# Recognition of ribosomal protein bS6 by a designed nanobody

The target is small ribosomal subunit protein bS6 from Bacteria candidate phyla.

Target sequence: MSYELMLILKPLLPEDLKSKVLKKIENHLKNSKGKIDSQDVWGKRHLAYPIKKHDEGYYVVYQISIPSESATGFQHELKLMGDVLRYVLIRDENNKGINVGEHKQEKSRRL

Starting nanobody, numbered sequentially rather than by an antibody scheme: DVQLQASGGGSVQAGGSLRLSCVASQNISGFIVLGWYRQVPGSQRERVALIFEGAPLYAGSVEGRFTISRDNAKNSIYLQMNNLKPEDSAVYYCRAYDGNDYWGQGTQVTVSS

Every structure and outcome here comes from computational prediction, with nothing measured in a laboratory.

The first candidate makes the replacement P56A in the binder's CDR2, and predicted affinity is essentially unchanged. Proline only grazes target R45, and alanine does the same in a shifted pose, so the ring seems to contribute little. The starting design remains the running best.

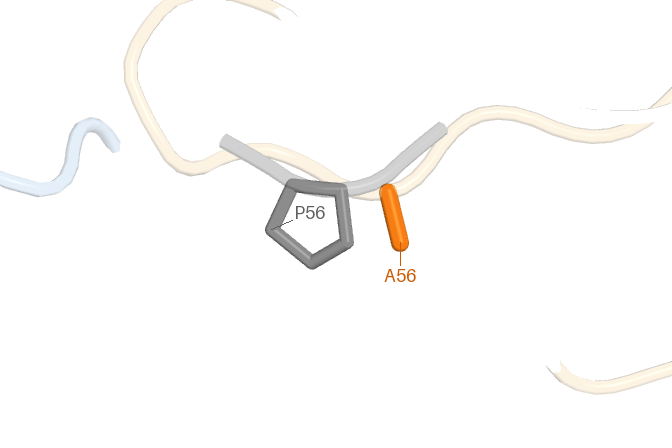
P56A, with no target residue near enough to draw; close-ups show the old side chain in gray, the new one in orange and target residues in blue. These views use one predicted model apiece and draw its polar contacts as dashes; the description keeps to bonds found in a majority of the models.

With Y97D in CDR3, predicted binding is far weaker. The tyrosine lies against V88 and I90 on a target strand, whereas the aspartate candidate cannot be placed reliably, leaving its contacts unknown. A short, charged side chain is probably a poor cover for this hydrophobic patch.

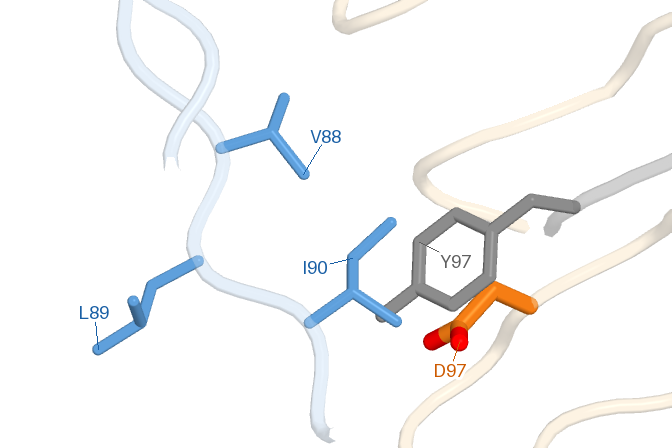
Y97D beside target V88, L89 and I90.

The CDR2 replacement L50P is predicted to bind about as well as the running best. Proline keeps leucine's contact with target M6. As the pose adjusts, binder V33 reaches target I90, while binder L57 leaves target R45 and binder D101 leaves target I90. A compact nonpolar residue appears sufficient here, but offers no reason to keep it.

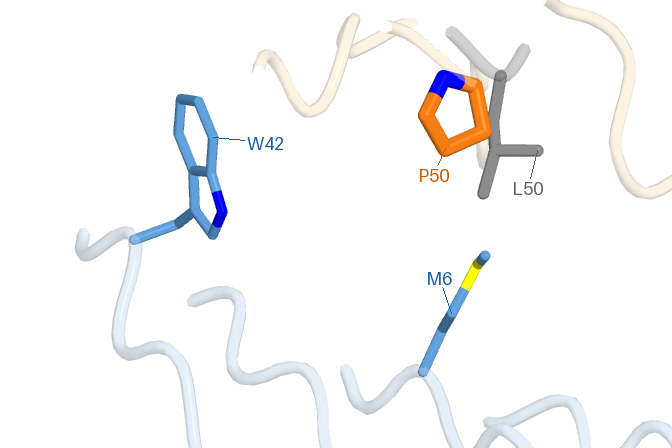
L50P with target M6 and W42.

L50F, at the same position, makes little difference to predicted affinity. The ring touches target W42 as well as M6, and binder A59 also meets W42. However, binder Y37 loses its hydrogen bond to target E4, and binder R95 parts from target I90. The gains and losses may cancel, and leucine stays.

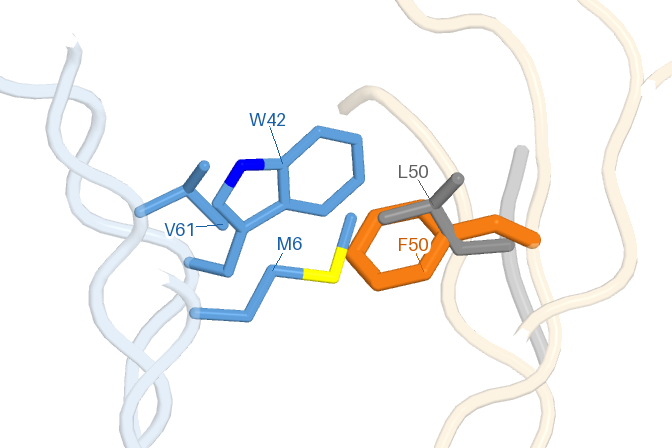
L50F among target M6, W42 and V61.

When CDR3 takes R95K, predicted affinity decreases sharply. Arginine both forms a salt bridge with target E4 and rests against target I90; lysine keeps only the bridge. In the altered pose, binder E53, L57 and D101 lose target I51, R45 and I90 respectively, although binder Y93 finds target I98. Charge alone seems insufficient, perhaps because arginine's longer reach and flat end help seat the binder.

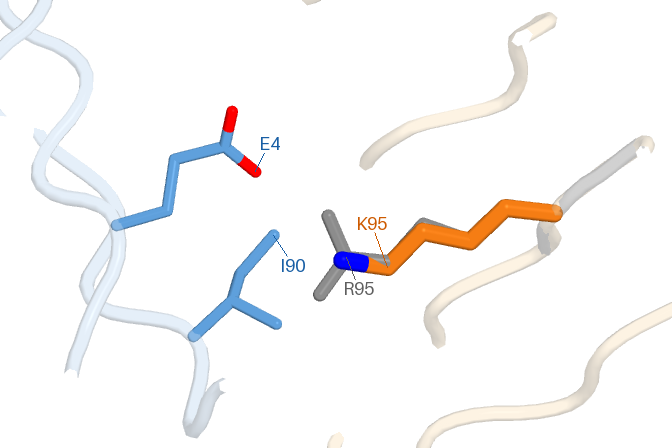
R95K with target E4 and I90, the old binder superimposed on the new pose.

L50Y in CDR2 is predicted to impair binding severely. Tyrosine touches target M6 as leucine does, and the pose moves, separating binder E53 from target I51. These contacts hardly explain so large an effect. Since phenylalanine is tolerated, the likely difficulty is the added hydroxyl, which would be costly to bury in nonpolar surroundings.

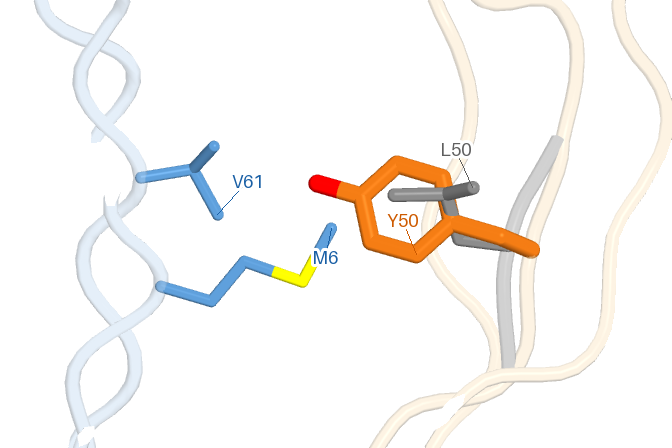
L50Y with target M6 and V61, the old binder overlaid on the new pose.

The candidate carrying L57Y, also in CDR2, is predicted to bind worse. Both side chains lie against target W42, R45 and Y59, but the binder shifts. Its F52 loses a backbone hydrogen bond to target Y59, and its E53 and D101 lose target I51 and I90 respectively. The larger ring may fit only by displacing its neighbors.

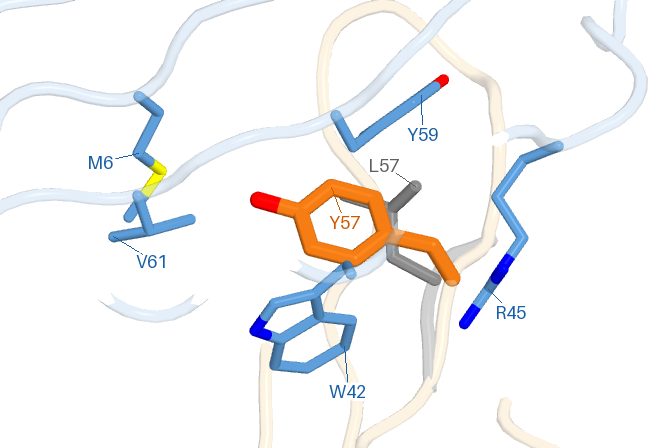
L57Y with target W42, R45 and Y59, the old binder superimposed on the new pose.

Predicted binding holds level with L50M. The flexible methionine reaches target W42 while keeping M6. Against that, binder F52 gives up its backbone hydrogen bond to target Y59, and binder E53 and R95 draw away from target I51 and I90 respectively. Position 50 seems to accept varied nonpolar shapes without favoring any over leucine.

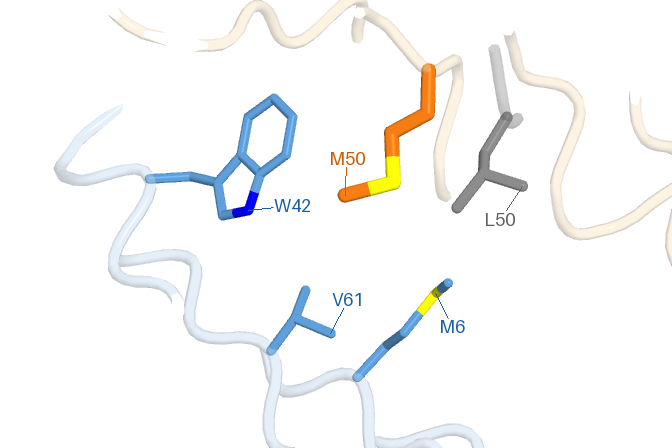
L50M near target M6, W42 and V61.

A55N in CDR2 leaves predicted affinity about where it was. Asparagine preserves alanine's contact with target Y59 and adds hydrogen bonds to that residue and to the backbone of target H46, while binder E53 loses target I51. The new bonds may only repay the cost of stripping water from the amide. The starting design is still the running best.

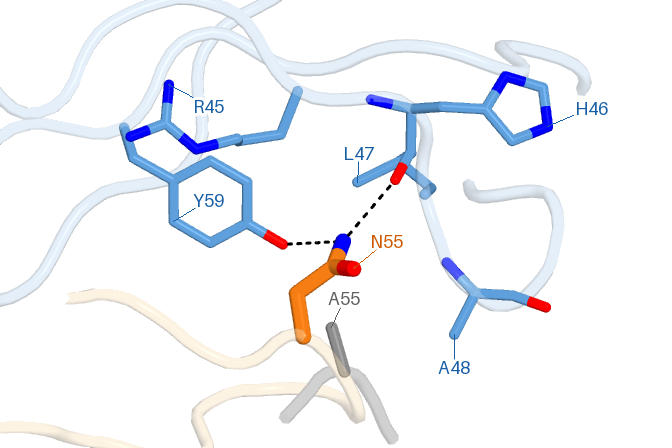
A55N beside target R45, H46, L47, A48 and Y59.

With Y58A in CDR2, predicted affinity increases. The tyrosine merely brushes target W42, and alanine only skims W42 and R45. The clearer changes are in its neighbors: binder L50 and A59 settle against target W42, although binder D101 loses its hold on target I90. Removing a bulky, little-used ring plausibly lets CDR2 sit better on the target's sheet. This candidate becomes the running best.

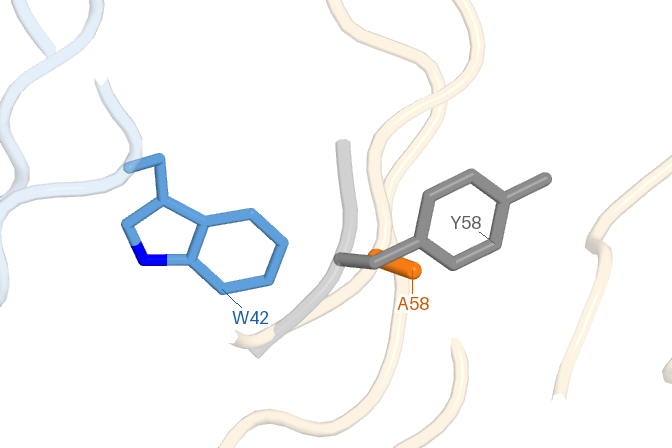
Y58A with target W42, the old binder overlaid on the new pose.

On that background, A55M has no appreciable effect on predicted binding. Alanine is now only at the fringe of target H46, A48 and Y59, whereas methionine makes fuller contact with target R45 and Y59. The cost of ordering a long, flexible chain may offset this gain, and the replacement is not kept.

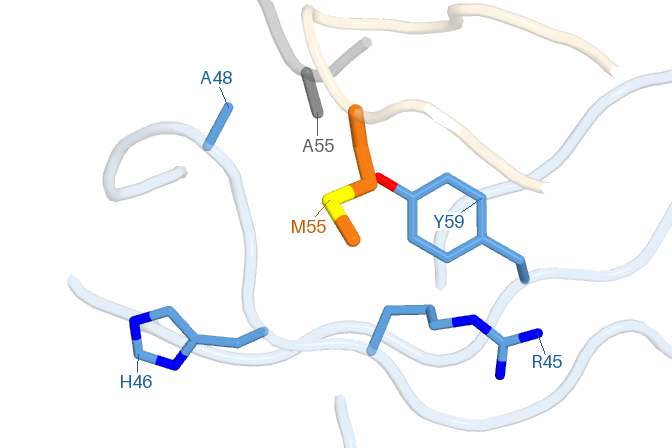
A55M among target R45, H46, A48 and Y59.

The CDR2 replacement E53D is predicted to improve binding. Aspartate retains glutamate's salt bridge with target R86, along with the hydrogen bond and close contact with target Y49, but no longer lies along target I8 and R86. Binder F52 gains target L7 while losing target Y87 and the backbone hydrogen bond to Y59, and binder A55 regains target Y59. The shorter acid may hold the same polar partners with less flexibility to lose. E53D joins Y58A in the running best.

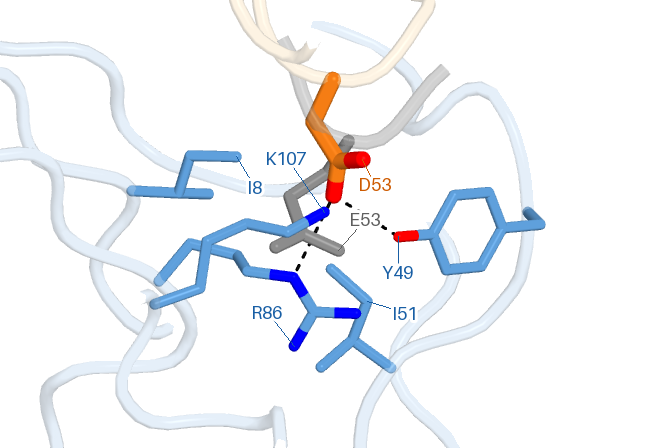
E53D with target I8, Y49, I51 and R86.

G99N in CDR3 gives much the same predicted affinity. Neither residue makes a lasting contact with the target, which probably explains the indifference. Binder Y37 sits less closely against target E4 in the shifted pose, at no evident cost. Glycine stays.

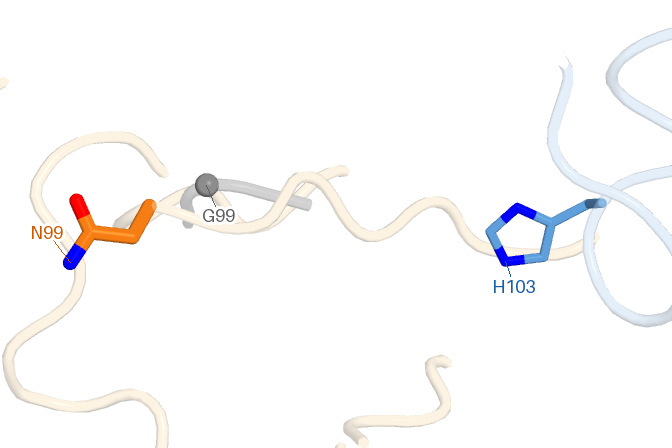
G99N near target H103.

Predicted binding is weaker with F52Y in CDR2. Phenylalanine nestles among target M6, L7, I8, Y59 and V88. Tyrosine keeps all but L7 and adds hydrogen bonds to the backbone of target M6 and V88, yet binder I32 loses target V88 and binder A55 loses target Y59. Accommodating a hydroxyl in this hydrophobic site seems to cost more than its bonds return.

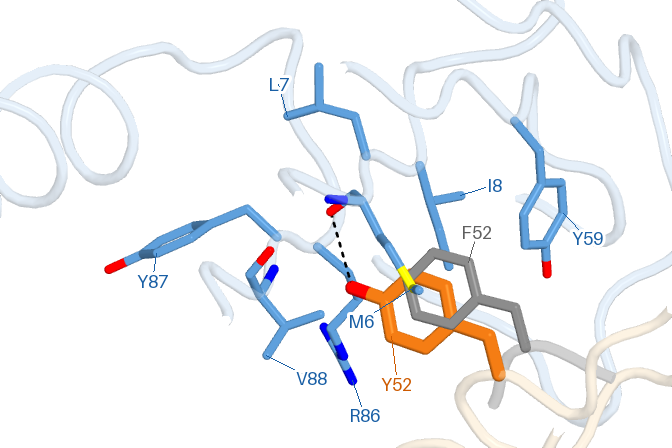
F52Y among target M6, L7, I8, Y59 and V88.

The CDR3 candidate D101G is predicted to bind neither better nor worse. Aspartate has only glancing contact with target I90, R91 and N99, and glycine has none that persists. Binder A58 gains a backbone hydrogen bond to target R45, while binder A55 and R95 lose target Y59 and I90 respectively. The acid appears dispensable, but the running best stands.

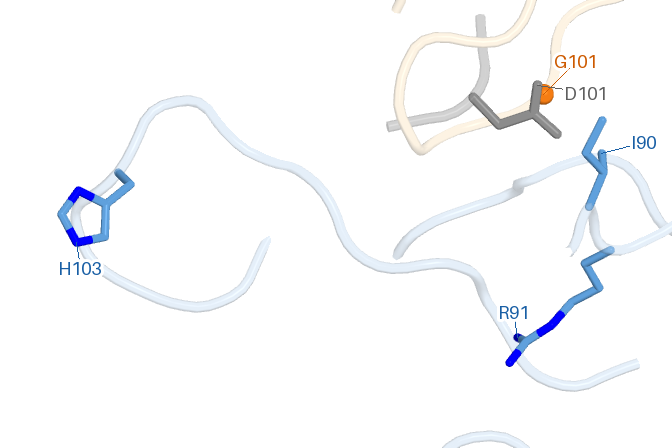
D101G with target I90, R91 and H103.

For L57K in CDR2, predicted affinity decreases. Lysine keeps target W42 and forms a salt bridge with target D40, but abandons leucine's contacts with target R45 and Y59. Binder R47 loses its own bridge to D40, and binder D53 loses target Y49. New contacts from binder F52 and A55 to target W42, and from D53 to target I8, apparently fail to compensate. The added charge seems to compete for a partner already taken.

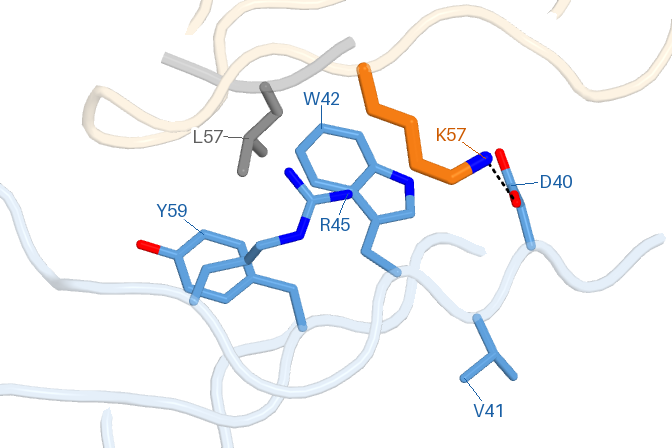
L57K beside target D40, W42, R45 and Y59.

L57Y is tried again, now alongside Y58A and E53D, and is predicted to bind far worse than the running best. Tyrosine keeps target W42 and R45 but this time loses Y59, while binder Y93 reaches target V100 in the shifted pose. Taken together, the replacements here suggest that leucine fills the space better than a large ring or a long, charged chain.

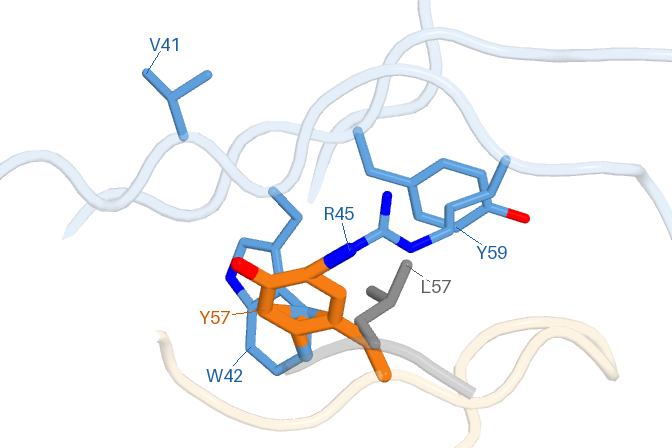
L57Y with target V41, W42, R45 and Y59.

With A55V in CDR2, predicted binding is stronger. Alanine rests only on target Y59, whereas valine also reaches target R45 and the loop residues L47 and A48. Binder F52 gains target R86 as well. Compact and branched, valine may fill this recess without methionine's flexibility or asparagine's need to shed water. It is carried into the running best.

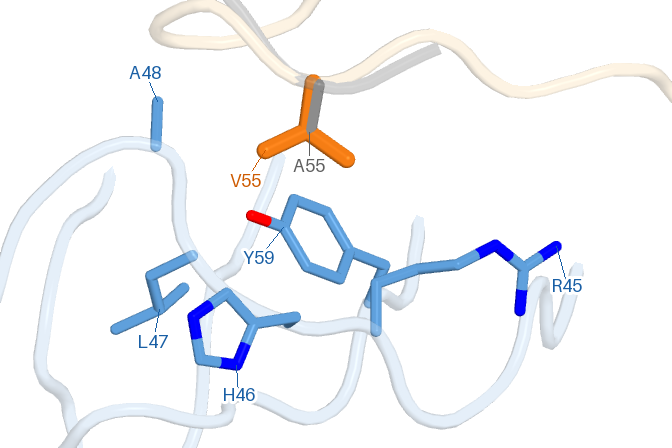
A55V among target R45, H46, L47, A48 and Y59.

Y97Q in CDR3 is predicted to impair binding. Glutamine touches target I90 but not V88, where tyrosine covers both. Binder D101 gains target I90, and binder F52 loses target R86. As with aspartate, a smaller polar side chain seems a poor substitute for a broad ring over this patch, so tyrosine stays.

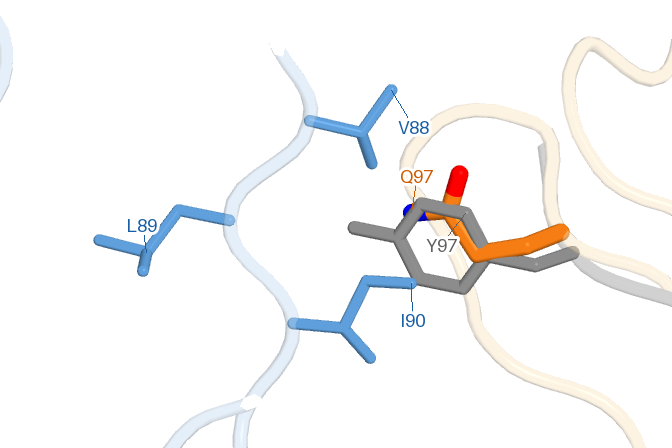
Y97Q beside target V88, L89 and I90.

The best design overall combines E53D, V55 in place of alanine, and Y58A, all in CDR2. It is predicted to bind far better than the starting nanobody, and its interface is modelled with confidence.

Final sequence: DVQLQASGGGSVQAGGSLRLSCVASQNISGFIVLGWYRQVPGSQRERVALIFDGVPLAAGSVEGRFTISRDNAKNSIYLQMNNLKPEDSAVYYCRAYDGNDYWGQGTQVTVSS

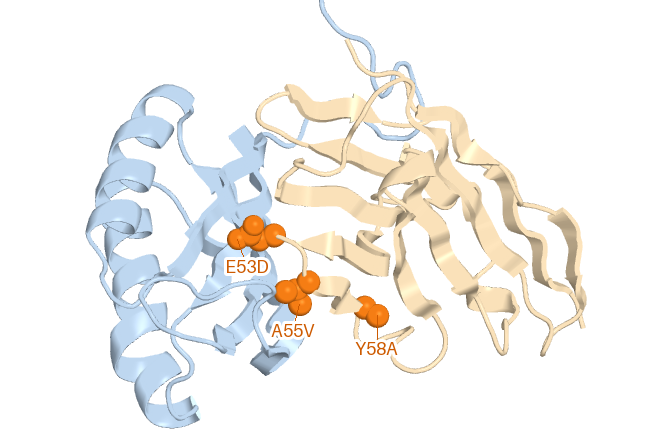
The final complex, with the target in pale blue, the binder in pale orange and the side chains from E53D, A55V and Y58A as orange spheres.

The predictions favor a binder that covers the nonpolar face of the target's sheet and pairs with the charges around it. Binder F52 sits among target M6, I8, Y59 and V88, binder L57 spans target W42, R45 and Y59, and the ring of binder Y97 covers target V88 and I90. Arginine at binder position 95 serves both target E4 and I90, and a short acid at 53 engages target Y49 and R86. A small branched hydrophobe suits binder position 55, alanine is preferred to tyrosine at 58, and position 50 accepts several nonpolar residues against target M6. In the binder's framework, Y37 hydrogen-bonds to target E4, R47 pairs with target E4 and D40, and R45 pairs with target D92, although no replacement tests their importance.

The predictions disfavor tyrosine at binder positions 50, 52 and 57, lysine at 57 or 95, and aspartate or glutamine at 97. The replacements tried at the peripheral positions 56, 99 and 101 change little. On this surface, an extra hydrogen bond or salt bridge is no guarantee of stronger predicted binding, and the gains come from adjusting side-chain size and shape in CDR2.